Refining a minibinder against an Alkalimarinus GIY-YIG nuclease family protein

The target is a GIY-YIG nuclease family protein from Alkalimarinus.

Target sequence: MSESSSSSWWVYLILTESELIYTGIAKDTERRFQEHLATYEGRGTKGAKFFRGHKPLNIIYQEAAQNRSEATRRELMIKKLPRDKKWALANMAEPDSTDVITKAQ

Starting binder sequence: DENNKMVVSLGMKLFQLMMYLAKKVPGKGKKLLKIFKSFLRERQKLAREGKYDEVRKLFEEYKEKLIEEVAQ

Every structure here is computed, and each change in binding reflects how a predictive model judges that variant's interface, with nothing measured in the laboratory.

Step 1. D1S/K30R changes the binder's first residue and a lysine in its second helix, neither of which holds a steady contact with the target. The pair comes out ahead of the starting design in the prediction and becomes the current lead. S1 stays free, while R30 forms a salt bridge with target E19, and binder K37 now rests against target E17. Arginine's long reach and broad charged tip may suit this acidic patch, although the two swaps are not tested separately.

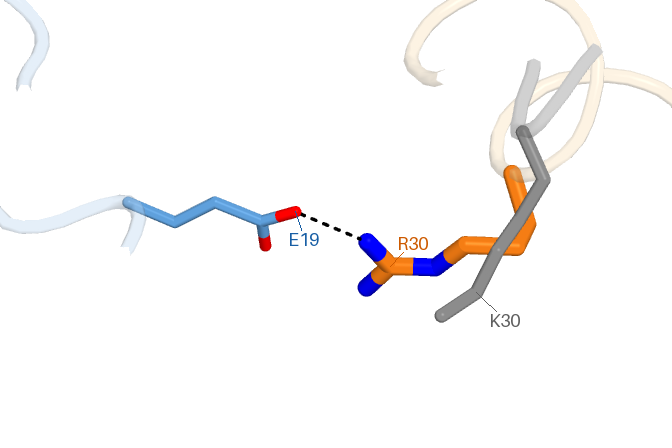
K30R beside target E19, with the old side chain in gray, the new one in orange and the target residue in blue. Dashes in these pictures mark polar contacts in a single prediction; the description keeps to bonds found in a majority of the models.

Step 2. Q44A/I67M replaces a second-helix glutamine that lies against target L37 and a third-helix isoleucine that meets target K103. The prediction puts this variant far behind, and it is dropped. Neither new side chain keeps a steady contact, the binder shifts on the target, and its K37 no longer nestles against target E17. The old residues may help brace the binder's orientation, but either swap could be responsible.

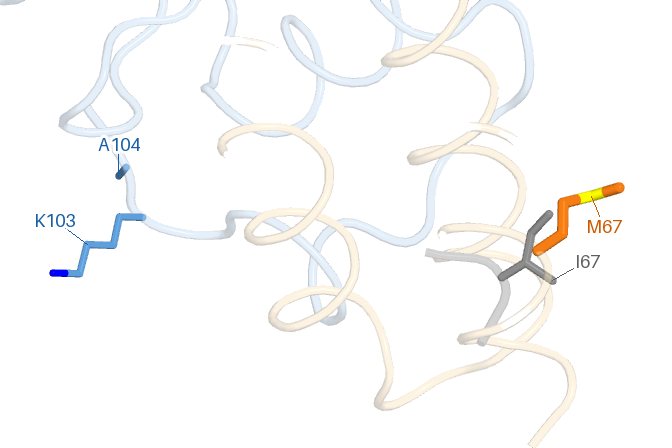
I67M on the binder, shown with target K103 and A104.

Step 3. V8A/Y20F alters the binder's first helix. V8 touches target E30 and I59 and makes a backbone hydrogen bond with target N58, while Y20 has no stable partner in the current lead. The variant comes out behind and is set aside. A8 keeps only the hydrogen bond. F20 meets target P95, and binder M12 and F15 pick up target I60 and L15, respectively. Alanine may leave a gap that these gains cannot offset, though Y20F could also contribute.

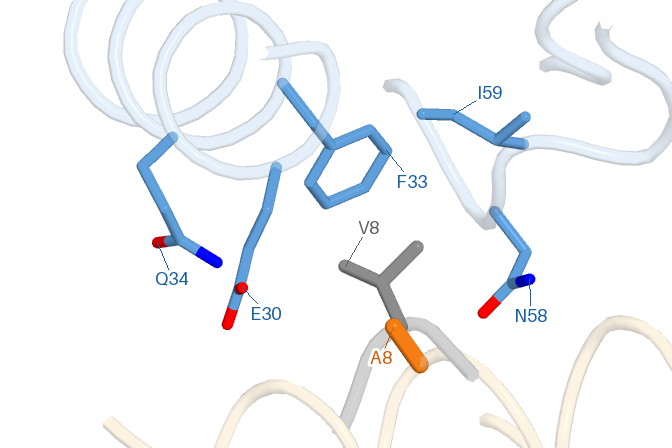
V8A with target E30, F33, N58 and I59.

Step 4. In M12T/K63W, the first-helix methionine being replaced lies across target I59 and Q62, and the third-helix lysine only grazes target D99. The result falls behind the current lead in the prediction. T12 hydrogen bonds to target N58 and the backbone of target I59, while W63 just brushes target K103. Polar groups must shed water to pair up, so the new bonds may be a poor trade for methionine's nonpolar contact. The tryptophan's share is unknown.

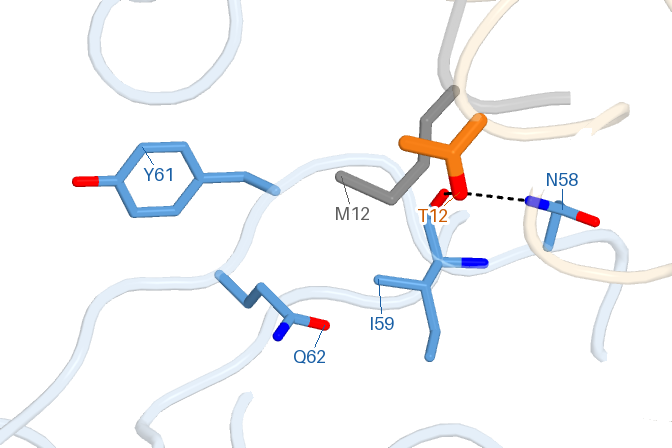
M12T alongside target N58, I59, Y61 and Q62.

Step 5. R30S puts a short polar side chain in place of the binder arginine that pairs with target E19. It comes out behind, so arginine stays. Serine makes no lasting contact, and the salt bridge disappears. Because this swap stands alone, it shows that position 30 matters to the prediction, plausibly because serine offers neither length nor charge to the acidic patch.

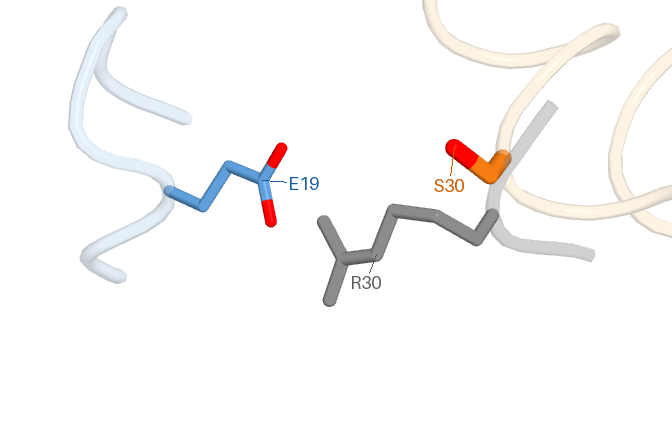
R30S shown with target E19.

Step 6. E60S removes a negative charge from the binder's third helix, at a site with no steady target contact. The prediction is essentially level, and the current lead is kept. Serine finds no partner either, which suggests that this position has little say in the interface.

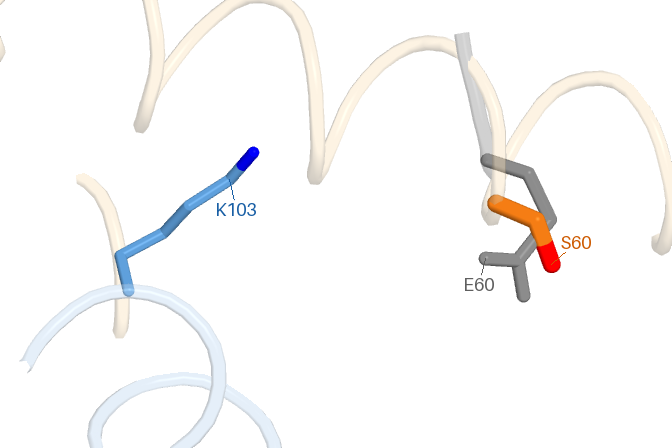
E60S with target K103 in view.

Step 7. M12I exchanges the binder methionine resting on target I59 and Q62 for another hydrophobic residue of similar size. This variant lands far behind in the prediction and is discarded. I12 retains target I59 but loses Q62, and binder K37 loses its close fit against target E17. Isoleucine, like threonine, is shorter than methionine and branches next to the backbone. The likely lesson is that this site needs reach and flexibility as well as nonpolar character.

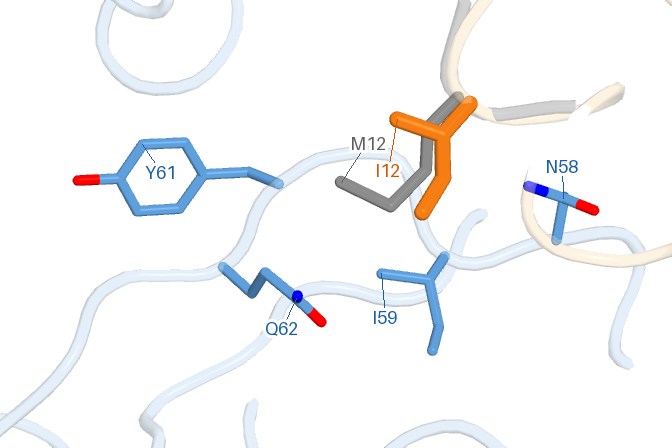
M12I with target N58, I59, Y61 and Q62.

Step 8. F15L/L40P changes a first-helix phenylalanine seated among target I60, W87 and A90, and a second-helix leucine that covers target L57 and N58. Together the swaps come out behind, and neither is kept. The binder's new leucine reaches only target I60, and its proline only target L57. Leucine probably cannot span the surface that the aromatic ring covers, and proline tends to disrupt helices, so either could explain the result.

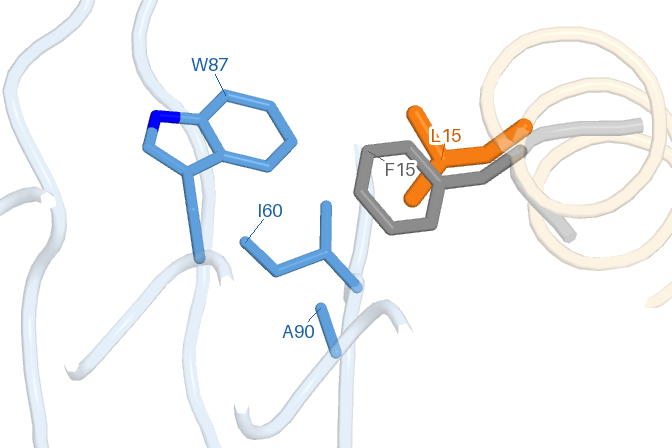
F15L among target I60, W87 and A90.

Step 9. L33R introduces a positive charge where a leucine in the binder's second helix leans on target E19. The prediction places it behind, and leucine remains. R33 forms a salt bridge with target E19 and touches target W87, but binder R30 loses its own bridge to that glutamate, and binder K37 no longer lies snugly against target E17. The arginines appear to compete for one partner, so the new pairing merely displaces an existing one.

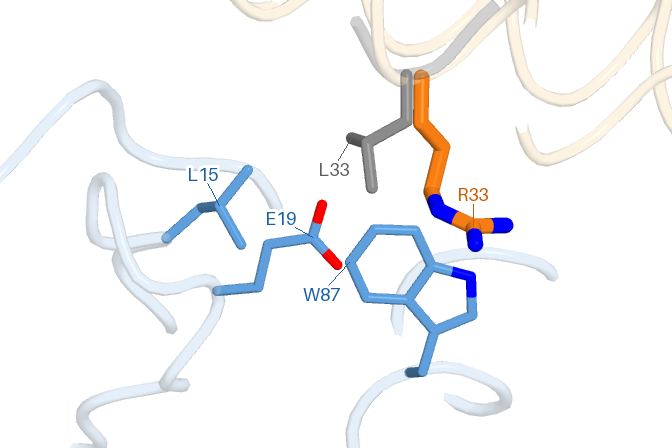
L33R alongside target L15, E19 and W87.

Step 10. K5Y/L21M edits the binder's first helix, where K5 lies against target E30 and L21 has no regular contact. The variant comes out about even, leaving the current lead in place. Y5 only skims target E30, and M21 remains unengaged. The lysine's contact seems to count for little, unless the two swaps offset each other.

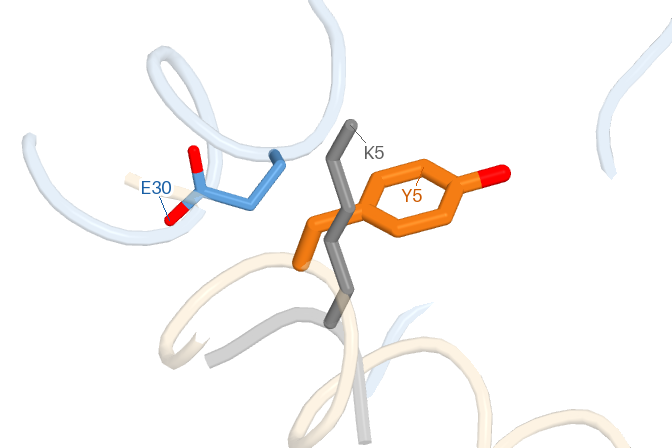
K5Y shown with target E30.

Step 11. L17I/R30H replaces a first-helix leucine touching target V100 and the arginine bridged to target E19. The prediction is roughly unchanged, and the swaps are not adopted. I17 still meets target V100, while H30 has no steady partner. Elsewhere, binder I67 gains contact with target V100, and binder E64 comes near the similarly charged target D99. The salt bridge is lost here without the setback seen for serine, so either other changes compensate or that bridge is only part of what position 30 provides.

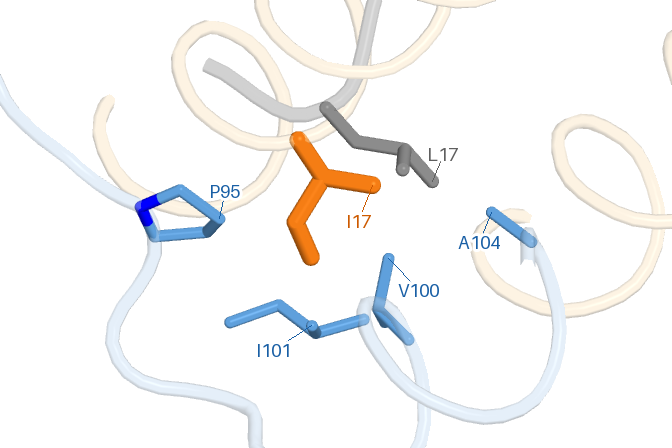
L17I with target P95, V100, I101 and A104.

Step 12. K37H changes a second-helix lysine that hydrogen bonds to the backbone of target E17, lies along target E17 and L57, and forms a salt bridge with target E19. It comes out far behind in the prediction, so lysine is retained. Histidine keeps only the contact with target L57. The binder shifts, losing both the backbone hydrogen bond from its V8 to target N58 and the bridge from its R30 to target E19. Shorter and mostly neutral, histidine probably cannot replace a lysine that helps position the whole binder.

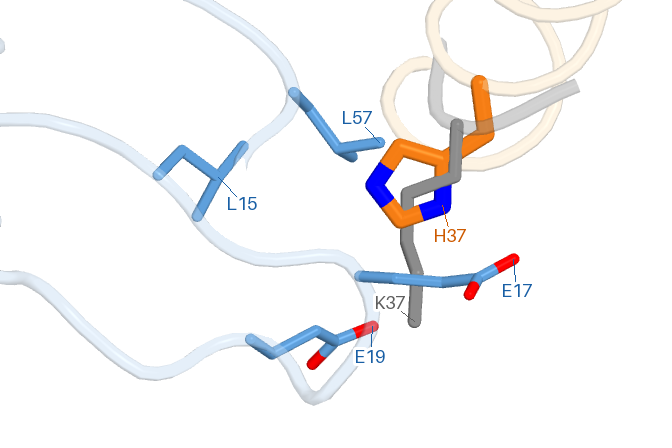
K37H among target L15, E17, E19 and L57.

Step 13. V8L/I67R swaps the binder valine that contacts target E30, N58 and I59, along with the isoleucine beside target K103. This pair comes out ahead and becomes the current lead. L8 keeps target E30 and the backbone bond to target N58, trading target I59 for F33. R67 lies against target D99 and hydrogen bonds to its backbone. Binder M12 gains target I60, although binder K37 loosens against target E17. A benefit from more bulk at position 8 would fit the alanine result, but the arginine may contribute as much or more.

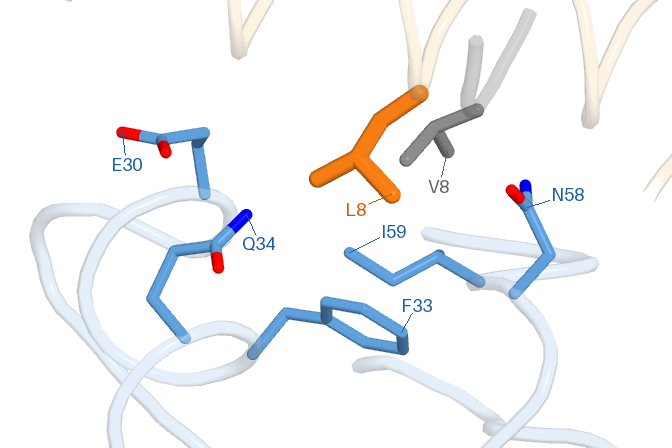
V8L with target E30, F33, N58 and I59.

Step 14. R43Q replaces a second-helix arginine that hydrogen bonds to target N58 and the backbone of target L57. The prediction puts it ahead, and it takes over as the current lead. Q43 keeps only the bond to target N58, but binder K37 settles back against target E17, and both K37 and binder R41 form salt bridges with that glutamate. Meanwhile, binder Y20 leaves target P95 and V100, and binder Q44 loses a hydrogen bond to target E41. The smaller residue may let the second helix engage the acidic patch more fully, outweighing those losses.

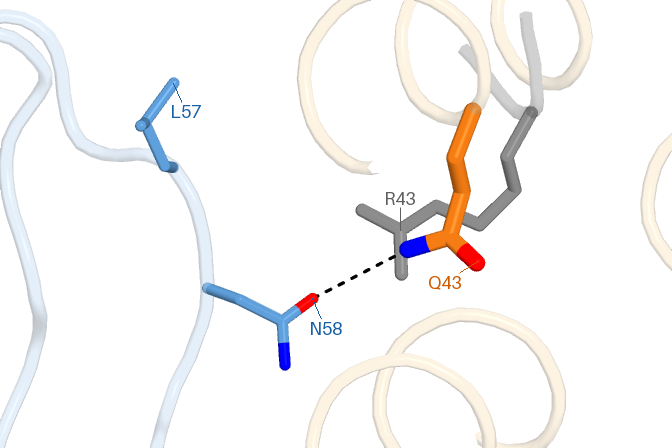
R43Q beside target L57 and N58.

Step 15. N4T/Q16R alters the binder's first helix, where N4 touches target E30, and Q16 rests on target A93 while hydrogen bonding to the backbone of target A90. The variant falls behind in the prediction and is not kept. T4 adds a hydrogen bond to target E30, but R16 makes only glancing contact with target N91, and the binder moves. Arginine may fit poorly in the glutamine's place, though its effect cannot be separated from the threonine's.

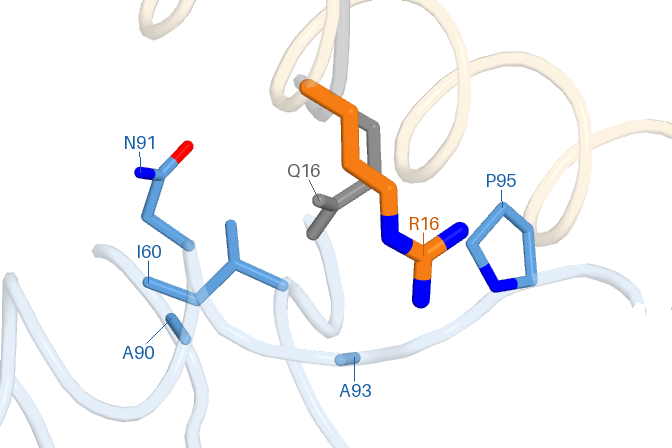
Q16R with target A90, N91, A93 and P95.

Step 16. Q16A/R30H removes the same glutamine from target A90 and A93, together with the arginine paired with target E19. It comes out about level, so the current lead stands. A16 touches target P95, and H30 again finds no partner. Binder L17 gains target D99, and binder Y20 returns to target P95 and V100. These contacts may make up for those lost, which suggests that the glutamine's hydrogen bond is replaceable.

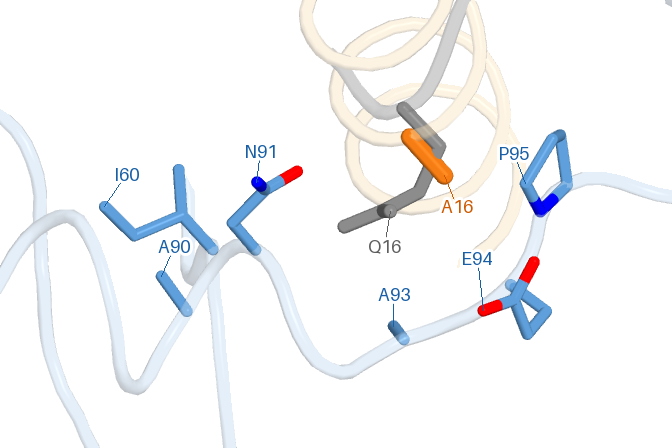
Q16A with target A90, A93, E94 and P95.

The best design overall is the one from step 14. It carries D1S/V8L/K30R/R43Q/I67R and comes out far ahead of the start in the prediction, with a confidently modelled interface.

Final binder sequence: SENNKMVLSLGMKLFQLMMYLAKKVPGKGRKLLKIFKSFLREQQKLAREGKYDEVRKLFEEYKEKLREEVAQ

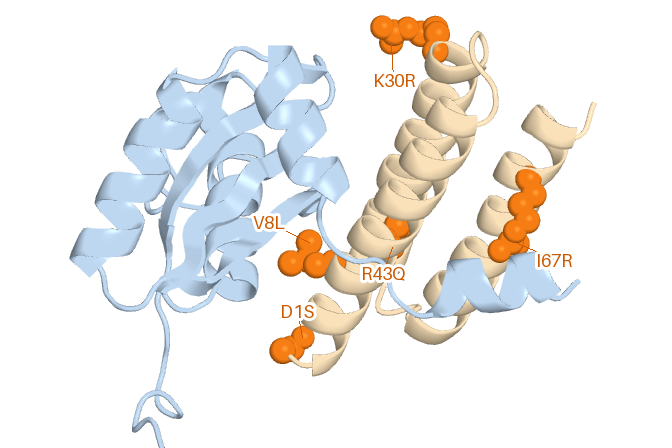
The whole final complex, with the target in pale blue, the binder in pale orange and the side chains that differ from the start as orange spheres.

Against this target, the predictions favor a first helix with sizeable nonpolar side chains: leucine at binder position 8 against target F33, flexible methionine at 12 along the target's I59 to Y61 strand, and phenylalanine at 15 against target I60, W87 and A90. The evidence is firmest for methionine, since the other two positions change only in paired swaps.

On the second helix, they favor long, positively charged side chains facing target E17 and E19. Binder K37 appears central, supported by R30 and R41, with leucines retained at 33 and 40. At binder position 43, beside target N58, glutamine is preferred to arginine. Binder positions 5, 21 and 60 seem tolerant of the swaps tried.

The predictions argue against short, branched residues at binder position 12, histidine at 37, serine at 30 and a competing arginine at 33. Paired swaps also suggest caution with alanine at 8, arginine at 16, proline at 40, and changes that leave both 44 and 67 without partners. A new hydrogen bond or salt bridge does not by itself improve predicted binding, so weigh each against the contacts it displaces.